Scientist: This antibody Fv covers a patch of strands and loops on a YolD-like family protein from Turicimonas muris.

The target sequence, possibly a single domain: MTGYEDAVKEASRFVAEKPLLDDHEVERINQILRDAIEFDDAVDLIIFEPDLHKSGGRVSRVTSRIKKIDETERKLVLENGRQIILENIIGIKTEDSSLDQVPW

The starting heavy (HC) and light (LC) variable domains: VH: QVQLQQSGAELVKPGASVKLSCTPSGFTLTNLWVQWVKQRPEQGLEWIGRIDAKDGDTKYDPKFQGKATITADTSSNTAYLQLSSLTSEDTAVYYCASTNDSDNSLNIFYYWGQGTTVTVSS VL: DIEMTQSPSSLGVSVGEKVTMSCKSSQNLLDSLDNINLLAWYQQKPGQSPKLLIYWASTRASGVPDRFTGTGSGTDFTLTISSVKAEDLAVYYCQQALISPFTFGAGTKLELK

Backbone model:
């Protein structure tokens, strides 16, 4: 077994609690989303999915361009049509960011 | 059972415009994302862009910006690709392809039309 | 743009042989939210439009024979035909569906010896 290779293969992981974001982090995420739509930039999103049985959930990374923000349904629509609840976006990385800026 | 019927071959002069059509059968256009793909001999397949016929939202490969205009007419259940300022580089077969908005893989091309040959000659 | 590199460009085989062809992407195609690879394979026979064979790297489209198998993840993908039939003469294209523009490989042409 190559332990580092196995750890690198995992694209998501379980966390015990939903990561908390302060107002500055939320505003940063919102600004990057607006910019990505305006300039048609791809972004890496860090998404929290609550677990049905535990207080925590799964944190995953997805890369996409953004089709739109649906303010009425409070969802982000990715360019493949996938819909993400806005409150579950806990991080965002642009092309200039490193992986060590990921909150987990 | 989904069939995408495309308009017939076009022989056009340089500098003109042409408008190609794509009509699904078995589906209502507003349930589809309609994709357009160009194929030149020896050049393979190039994605041009798509339209979400439900909301009219379009997306293009930047190299087709200004060349291609994708529209949808829900009353006629037909999507269109308009090509402007035609040159010999636009001589190709143009395909429409569809995806279903009920699937999170909307940029996988499940169904293809038969293709429309556009020939640009003087 | 995500580059899609297919190899070989052409491949000569006999009926009944196992065929393997490669598709490599310049970027990771895994969508970890759904744990799917956004990679499709198409078959295009002479004079015909492309036909979807495999989506999500490994899922056969409806009506595709089980001799066609897609494997791979991330950046490295493989299409395998376990026992080639004469009707499999075609160009095979891979396509990434992760980030627009949705790019295709240059194709692998399958020819009978």
């Amino acid at each position: 077994m190559t332990g580092y290779e196995d750890a690198v293969k995992e694209a998501s992981r379980f966390v015990a609690e939903k990561p908390l974001l302060d107002d500055h982090e939320v505003e940063r995420i919102n600004q990057i989303l607006r910019d990505a739509i305006e300039f048609d930039d791809a972004v890496d999103l860090i998404i929290f999915e609550p677990d049905l049985h535990k207080s925590g959930g799964r944190v995953s990374r997805v890369t996409s361009r953004i089709k739109k923000i649906d303010e009425t349904e409070r969802k982000l629509v990715l360019e493949n049509g996938r819909q993400i609840i806005l409150e579950n976006i806990i991080g965002i990385k642009t092309e200039d960011s490193s992986l060590d800026q990921v909150p987990w | 059972q989904v069939q995408l019927q495309q308009s017939g071959a076009e022989l056009v002069k340089p500098g003109a415009s042409v408008k190609l059509s794509c009509t699904p059968s078995g589906f209502t256009l507003t349930n589809l994302w309609v994709q357009w793909v160009k194929q030149r001999p020896e050049q393979g397949l190039e994605w041009i862009g798509r339209i979400d016929a439900k909301d009219g939202d379009t997306k293009y490969d930047p190299k087709f910006q200004g060349k291609a205009t994708i529209t949808a007419d829900t009353s006629s259940n037909t999507a269109y690709l308009q090509l402007s300022s035609l040159t010999s580089e636009d001589t190709a077969v143009y395909y429409c392809a569809s995806t279903n908005d009920s699937d999170n893989s909307l940029n996988i091309f499940y169904y293809w039309g038969q293709g429309t040959t556009v020939t640009v000659s003087s | 743009d995500i580059e899609m590199t297919q190899s070989p460009s052409s491949l000569g085989v006999s009926v009944g042989e196992k065929v393997t062809m490669s598709c490599k992407s310049s970027q990771n195609l895994l969508d970890s939210l759904d744990n799917i690879n956004l990679l499709a394979w198409y078959q295009q026979k002479p004079g015909q439009s492309p036909k979807l064979l495999i989506y999500w790297a490994s899922t056969r489209a409806s009506g595709v024979p089980d001799r066609f198998t897609g494997t791979g993840s991330g950046t490295d993908f493989t299409l395998t035909i376990s026992s080639v039939k004469a009707e499999d003469l075609a160009v095979y294209y891979c396509q990434q569906a992760l980030i627009s523009p949705f790019t295709f490989g240059a194709g692998t042409k399958l020819e009978l010896k």

How do they meet?

Colleague: Numbering each chain sequentially, the HC faces target Lys67, Lys68 and the turn around Glu79 and Asn80. The LC lies across the strand from Ser60 to Ser64 and reaches Arg82. Every structure and binding outcome here is computed by a model, not measured. Each mutant is compared with its parent, the best design so far.

Scientist: What about arginine in place of HC Asp55 and LC Ser32, alanine in place of HC Asn104, and proline in place of LC Leu33?

Colleague: That mutant is far less likely to bind, by the model, and has no reliable pose. In the parent, Asp55 pairs with target Lys67 and Lys68, which arginine would probably repel. Asn104 and Ser32 hydrogen-bond to the target, and Leu33 rests against it. Any of these substitutions could be responsible.

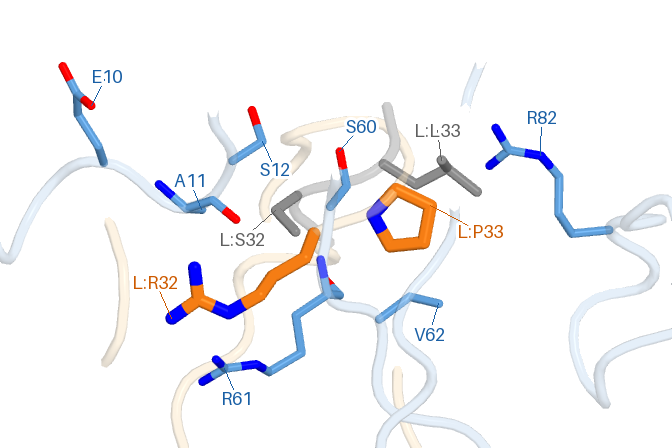
Proline in place of LC Leu33 and arginine in place of LC Ser32, overlaid on the parent's pose near target Arg61 and Val62, with old side chains gray, new ones orange and target residues blue. Each close-up shows one of several predicted models, with close polar atoms joined by dashes; the text counts only contacts that most of the models share.

Scientist: And just arginine in place of LC Leu33?

Colleague: It is predicted to diminish binding sharply. Leucine, in CDR-L1, lies against target Ile47, Glu49, Val62 and Arg82. Arginine may be hard to accommodate there in this parent, but without a trustworthy pose the cause is unclear.

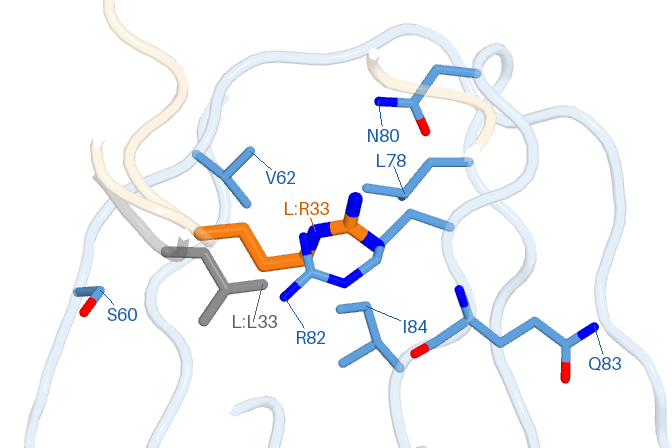
Arginine in place of LC Leu33, overlaid on the parent's pose near target Val62, Arg82 and Ile84.

Scientist: Next door, glutamate in place of LC Ser32?

Colleague: By the model, this mutant is more likely to bind, and it becomes the parent. Serine touches target Ala11 and hydrogen-bonds to the Arg61 backbone. Glutamate keeps that bond and forms a salt bridge with target Arg13, suggesting that a longer, acidic side chain suits this basic edge.

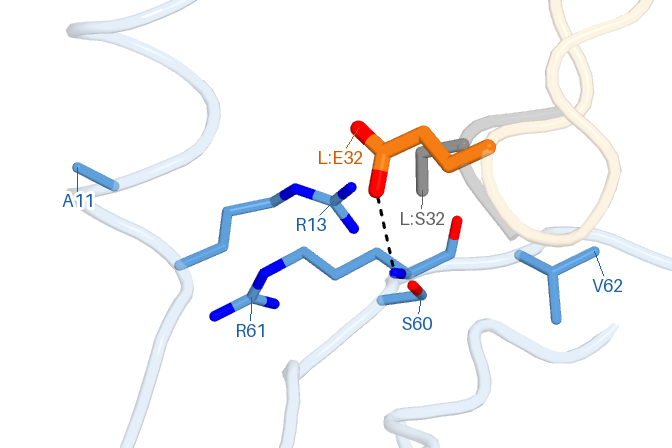
Glutamate in place of LC Ser32, with target Ala11, Arg13 and Arg61.

Scientist: How about glutamate in place of HC Asp57, with asparagine in place of LC Asp31, serine in place of LC Asp34 and glutamine in place of LC Ile99?

Colleague: Predicted binding is greatly diminished, and no dependable pose emerges. In the parent, Asp57 leans on target Lys67, Asp31 grazes the surface, and Ile99 covers target Thr63 to Arg65. Serine cannot reproduce Asp34's salt bridge with target Arg82, which is one plausible cause.

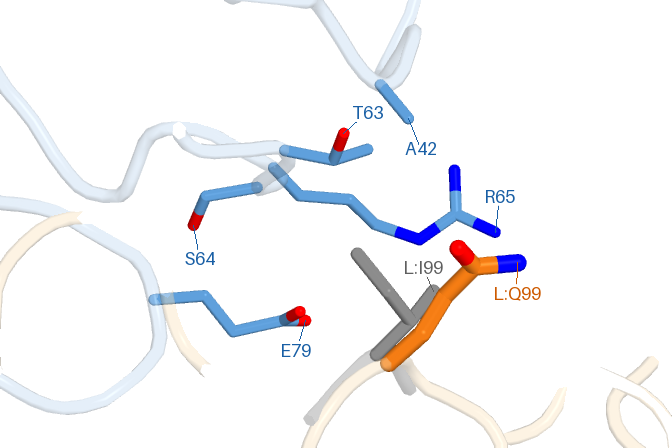
Glutamine in place of LC Ile99, overlaid on the parent's pose near target Thr63, Ser64 and Arg65.

Scientist: What of phenylalanine in place of LC Leu38 and leucine in place of LC Ile99?

Colleague: Together they are predicted to boost binding, so both carry forward. Position 38 only brushes target Asn80 either way. In CDR-L3, Leu99 keeps target Thr63 and Ser64 but trades Arg65 for Ala42, perhaps a better nonpolar fit. HC Asn104 also gains a hydrogen bond to target Asn80. Neither substitution can take the credit alone.

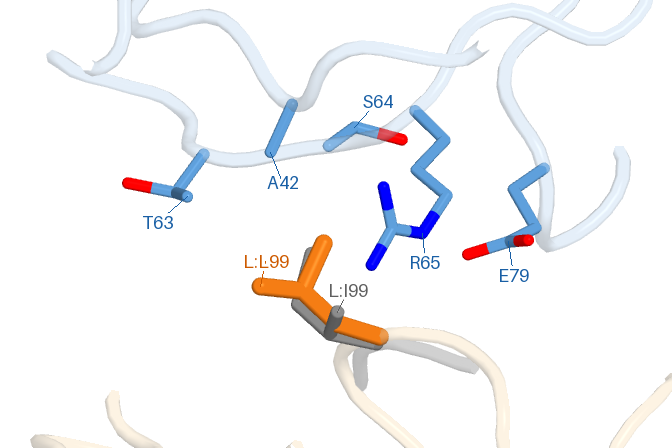
Leucine in place of LC Ile99, with target Ala42, Thr63 and Ser64.

Scientist: Suppose we have tyrosine in place of both LC Phe38 and LC Phe102?

Colleague: The model makes that mutant much less likely to bind. Tyr102 hydrogen-bonds to target Glu79, where phenylalanine simply rests, and Tyr38 skims Asn80 and Arg82. However, CDR-H3 loses contacts from HC Asp103 to target Arg82 and from HC Asn104 and Leu106 to target Asn80. An added hydroxyl may disturb that loop.

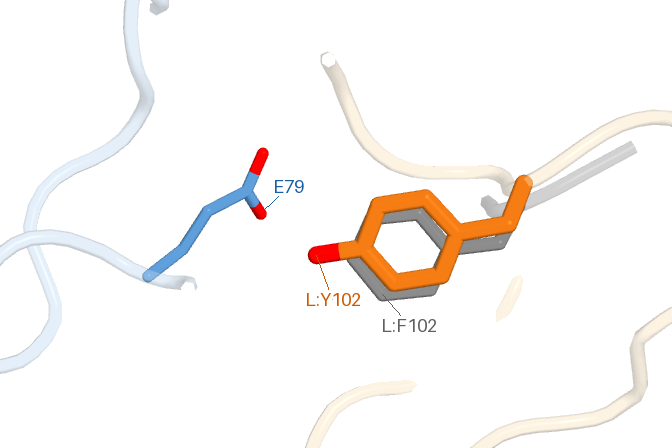
Tyrosine in place of LC Phe102, beside target Glu79.

Scientist: Then histidine in place of HC Trp33, glutamate in place of HC Lys59, glutamine in place of LC Glu32 and lysine in place of LC Phe102?

Colleague: These are predicted to diminish binding severely, leaving no credible pose. Trp33 in CDR-H1 and Phe102 both lay rings against target Glu79, and Glu32 pairs with target Arg13. Lys59 bridges to target Asp40 and Glu79, so reversing its charge probably causes repulsion, though the effects cannot be separated.

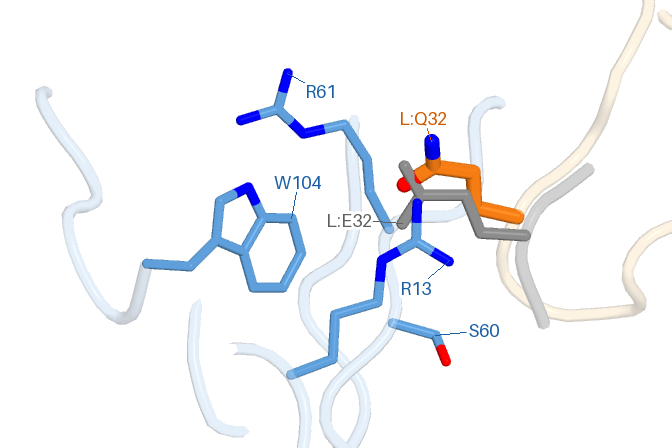
Glutamine in place of LC Glu32, overlaid on the parent's pose near target Arg13, Ser60 and Arg61.

Scientist: And histidine in place of HC Ser105, with leucine in place of LC Asp34?

Colleague: The mutant is far less likely to bind, by the model, which cannot place it with confidence. Ser105 hardly reaches target Asn80, whereas Asp34 pairs with target Arg82. Leucine offers that arginine no countercharge, making it the likelier culprit.

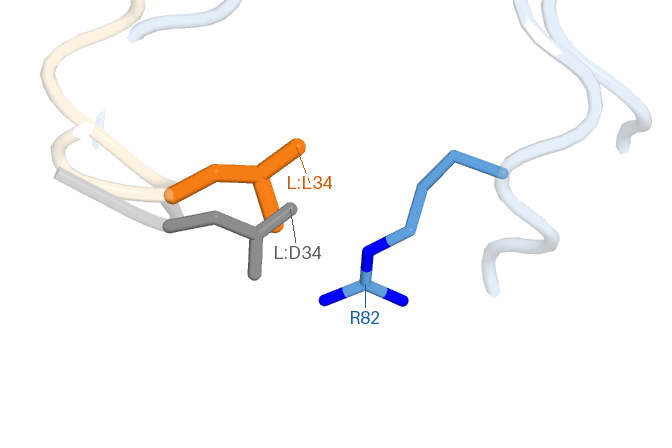
Leucine in place of LC Asp34, overlaid on the parent's pose beside target Arg82.

Scientist: What happens with histidine in place of HC Asn107 and leucine in place of LC Asp31?

Colleague: Modelled binding is strongly diminished. His107 rests on target Asn80 but lacks asparagine's hydrogen bond to the Glu79 backbone. Leu31 makes fuller contact with target Val62, while HC Asp103 leaves target Arg82 and HC Asn104 loses a hydrogen bond to Asn80. The added packing apparently cannot replace those interactions.

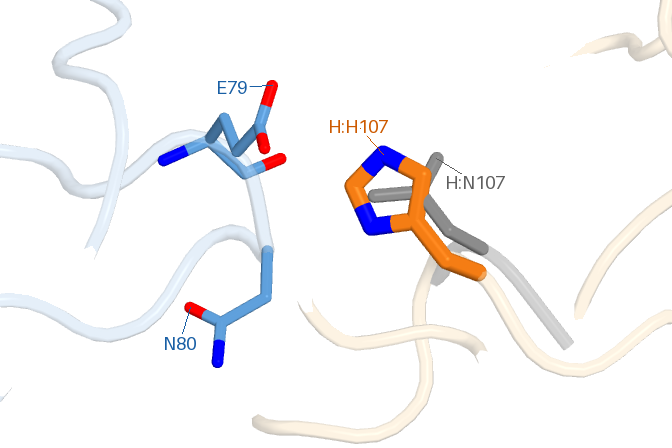
Histidine in place of HC Asn107, with target Glu79 and Asn80.

Scientist: Consider glutamate in place of HC Asp52, isoleucine in place of HC Asn104, glutamine in place of LC Glu32 and glycine in place of LC Ser100.

Colleague: By the model, that combination is much less likely to bind. Glu52 preserves the salt bridge to target Lys67. But Ile104 lets go of target Asn80, Gln32 loses the Arg13 pairing, and Gly100 retains only backbone hydrogen bonds to target Arg65 and Glu79. The polar losses probably add up.

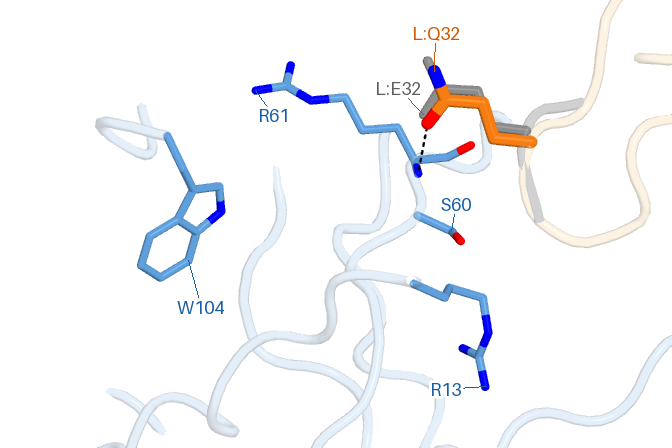
Glutamine in place of LC Glu32, with target Arg13, Ser60 and Arg61.

Scientist: What about arginine in place of HC Lys59?

Colleague: Predicted binding is about unchanged, so the parent stays. Either base at this CDR-H2 position pairs with target Asp40 and Glu79 while sitting near the like-charged Arg65. Arginine adds a hydrogen bond to the target Ile66 backbone, perhaps offset by contacts lost from HC Asp103 and Asn104.

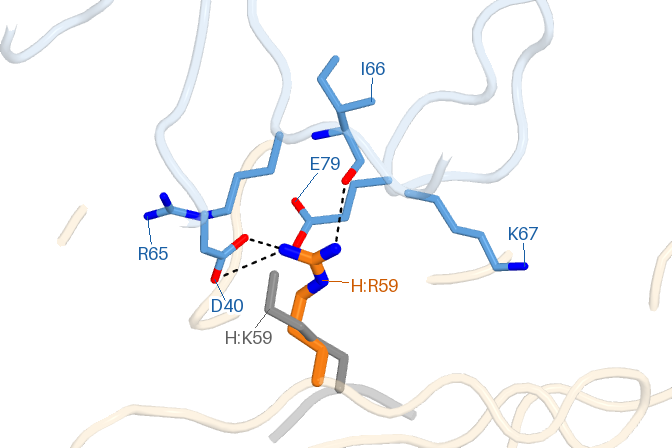
Arginine in place of HC Lys59, with target Asp40, Ile66 and Glu79.

Scientist: And histidine in place of LC Asp34?

Colleague: This alone is predicted to diminish binding drastically, with no convincing pose. Histidine, like serine and leucine earlier, lacks the negative charge that pairs with target Arg82. That points to this salt bridge as an anchor.

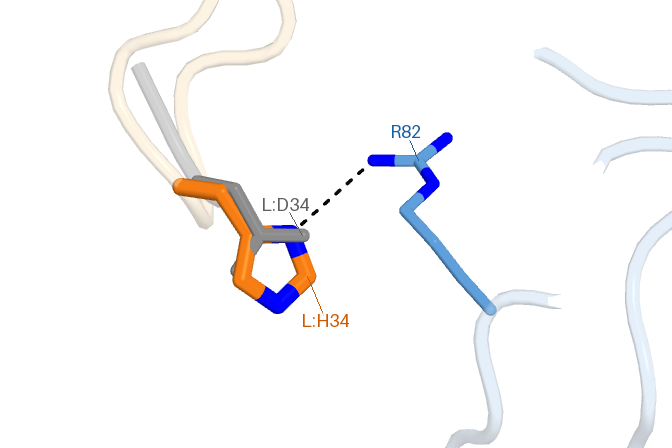
Histidine in place of LC Asp34, near target Arg82.

Scientist: How does serine in place of LC Asp31 fare?

Colleague: It is about as likely to bind as the parent, by the model, and is not kept. Aspartate only grazes target Arg61 and Val62, and serine grazes Val62. HC Asp103 loses contact with target Arg82, seemingly at little cost. Unlike Asp34, this acid has no salt bridge to lose in this parent.

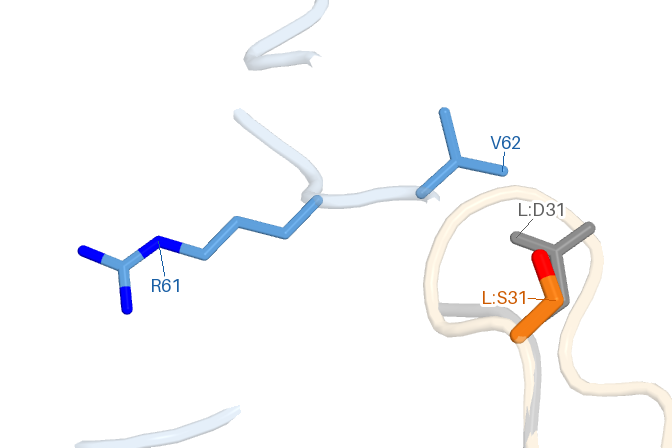
Serine in place of LC Asp31, with target Arg61 and Val62.

Scientist: Next, glutamine in place of HC Asp57 and phenylalanine in place of LC Leu99?

Colleague: The pair is predicted to diminish binding. Gln57 stays against target Lys67 and adds a hydrogen bond to its backbone. Phe99 keeps target Thr63 and Ser64 but loses Ala42, and LC Glu32 loses its bond to the target Arg61 backbone. The ring may be too bulky, although the lost acid could also matter.

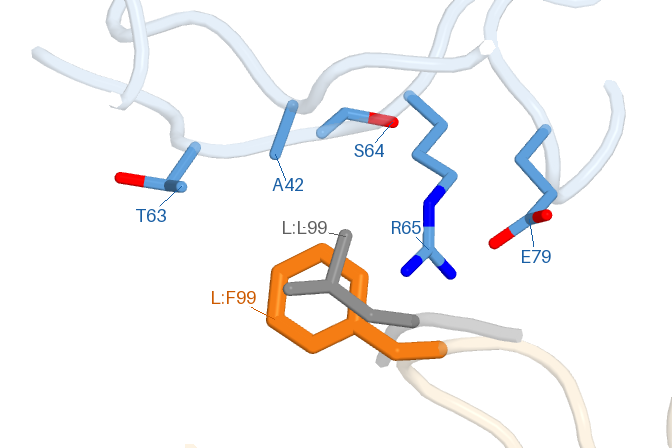
Phenylalanine in place of LC Leu99, with target Ala42, Thr63 and Ser64.

Scientist: What about glutamate in place of HC Asp103?

Colleague: Modelled binding hardly moves, and the parent stands. The longer acid in CDR-H3 still lies against target Arg82 and also reaches Gly81, while LC Asp34 comes near the like-charged target Glu49. Neither acid at 103 forms a salt bridge, which may explain the indifference.

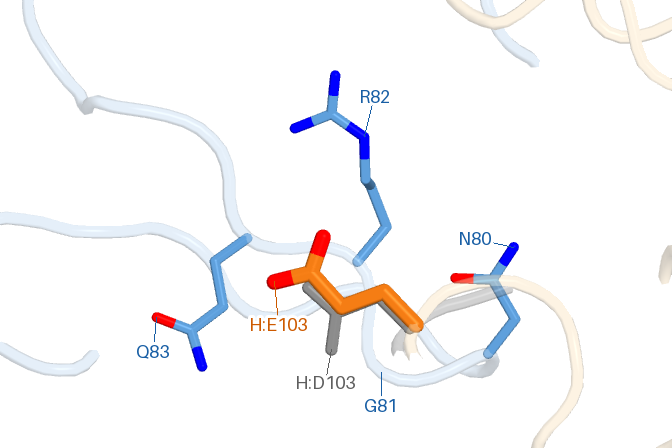
Glutamate in place of HC Asp103, with target Gly81 and Arg82.

Scientist: And proline in place of HC Ala53, glutamate in place of HC Asp55, tyrosine in place of HC Leu106 and arginine in place of LC Leu33?

Colleague: This mutant is more likely to bind, by the model, and becomes the parent. Position 53 makes no lasting target contact either way. Glu55 keeps the bridges to target Lys67 and Lys68 and adds packing against Lys68, while Tyr106 stays on Asn80. Arg33 gives up target Ile47 and Ser60 but pairs with Glu49 and hydrogen-bonds to the Gln83 backbone. It sits near target Arg82, which now also pairs with LC Asp31, perhaps easing the repulsion. Since Arg33 alone fares badly in the starting design, its effect seems to depend on context, and no single substitution earns the credit.

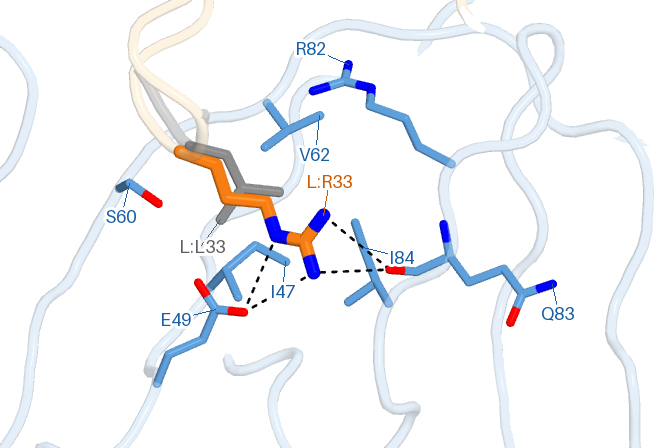
Arginine in place of LC Leu33, with target Glu49, Arg82 and Gln83.

Scientist: What about tyrosine in place of LC Phe102 by itself?

Colleague: It leaves predicted binding much the same and is not adopted. Phenylalanine rests on target Glu79, which tyrosine only skims. This hints that Tyr38, or the pairing, causes the earlier drop, though the parent differs too.

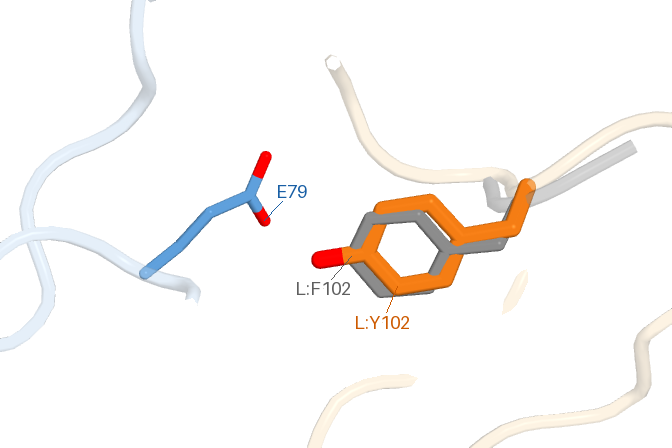
Tyrosine in place of LC Phe102, near target Glu79.

Scientist: Which design comes out best overall?

Colleague: The one with HC Pro53, Glu55 and Tyr106 and LC Glu32, Arg33, Phe38 and Leu99. By the model, it is far more likely to bind than the starting design, and its interface is confidently predicted.

Its sequence: VH: QVQLQQSGAELVKPGASVKLSCTPSGFTLTNLWVQWVKQRPEQGLEWIGRIDPKEGDTKYDPKFQGKATITADTSSNTAYLQLSSLTSEDTAVYYCASTNDSDNSYNIFYYWGQGTTVTVSS VL: DIEMTQSPSSLGVSVGEKVTMSCKSSQNLLDERDNINFLAWYQQKPGQSPKLLIYWASTRASGVPDRFTGTGSGTDFTLTISSVKAEDLAVYYCQQALLSPFTFGAGTKLELK

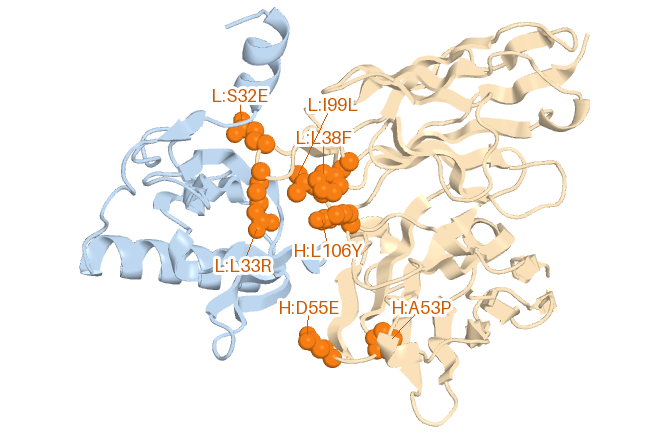
The whole final complex, with the target pale blue, the binder pale orange and side chains that differ from the start as orange spheres.

Scientist: So what does this target want from a binder?

Colleague: The predictions favor matched charges. The clearest cases are aspartate at LC 34, facing target Arg82, and glutamate at LC 32, which pairs with target Arg13 or, in the final design, Arg61. Acids at HC 52, 55 and 57 surround target Lys67 and Lys68, while lysine or arginine at HC 59 meets target Asp40 and Glu79.

The favored design also keeps HC Trp33, HC Asn107 and the hydrogen-bonding LC Ser100 around the target's Glu79 turn, with leucine at LC 99 against target Ala42, Thr63 and Ser64. LC 102 accepts phenylalanine or tyrosine. Arginine at LC 33 can reach target Glu49, but is favored only alongside other substitutions.

Above all, the predictions argue against removing the acid at LC 34. More tentatively, since these come in combinations, they disfavor reversing the CDR-H2 charges, tyrosine at LC 38, phenylalanine at LC 99, and replacing the CDR-H3 asparagines beside target Glu79 and Asn80.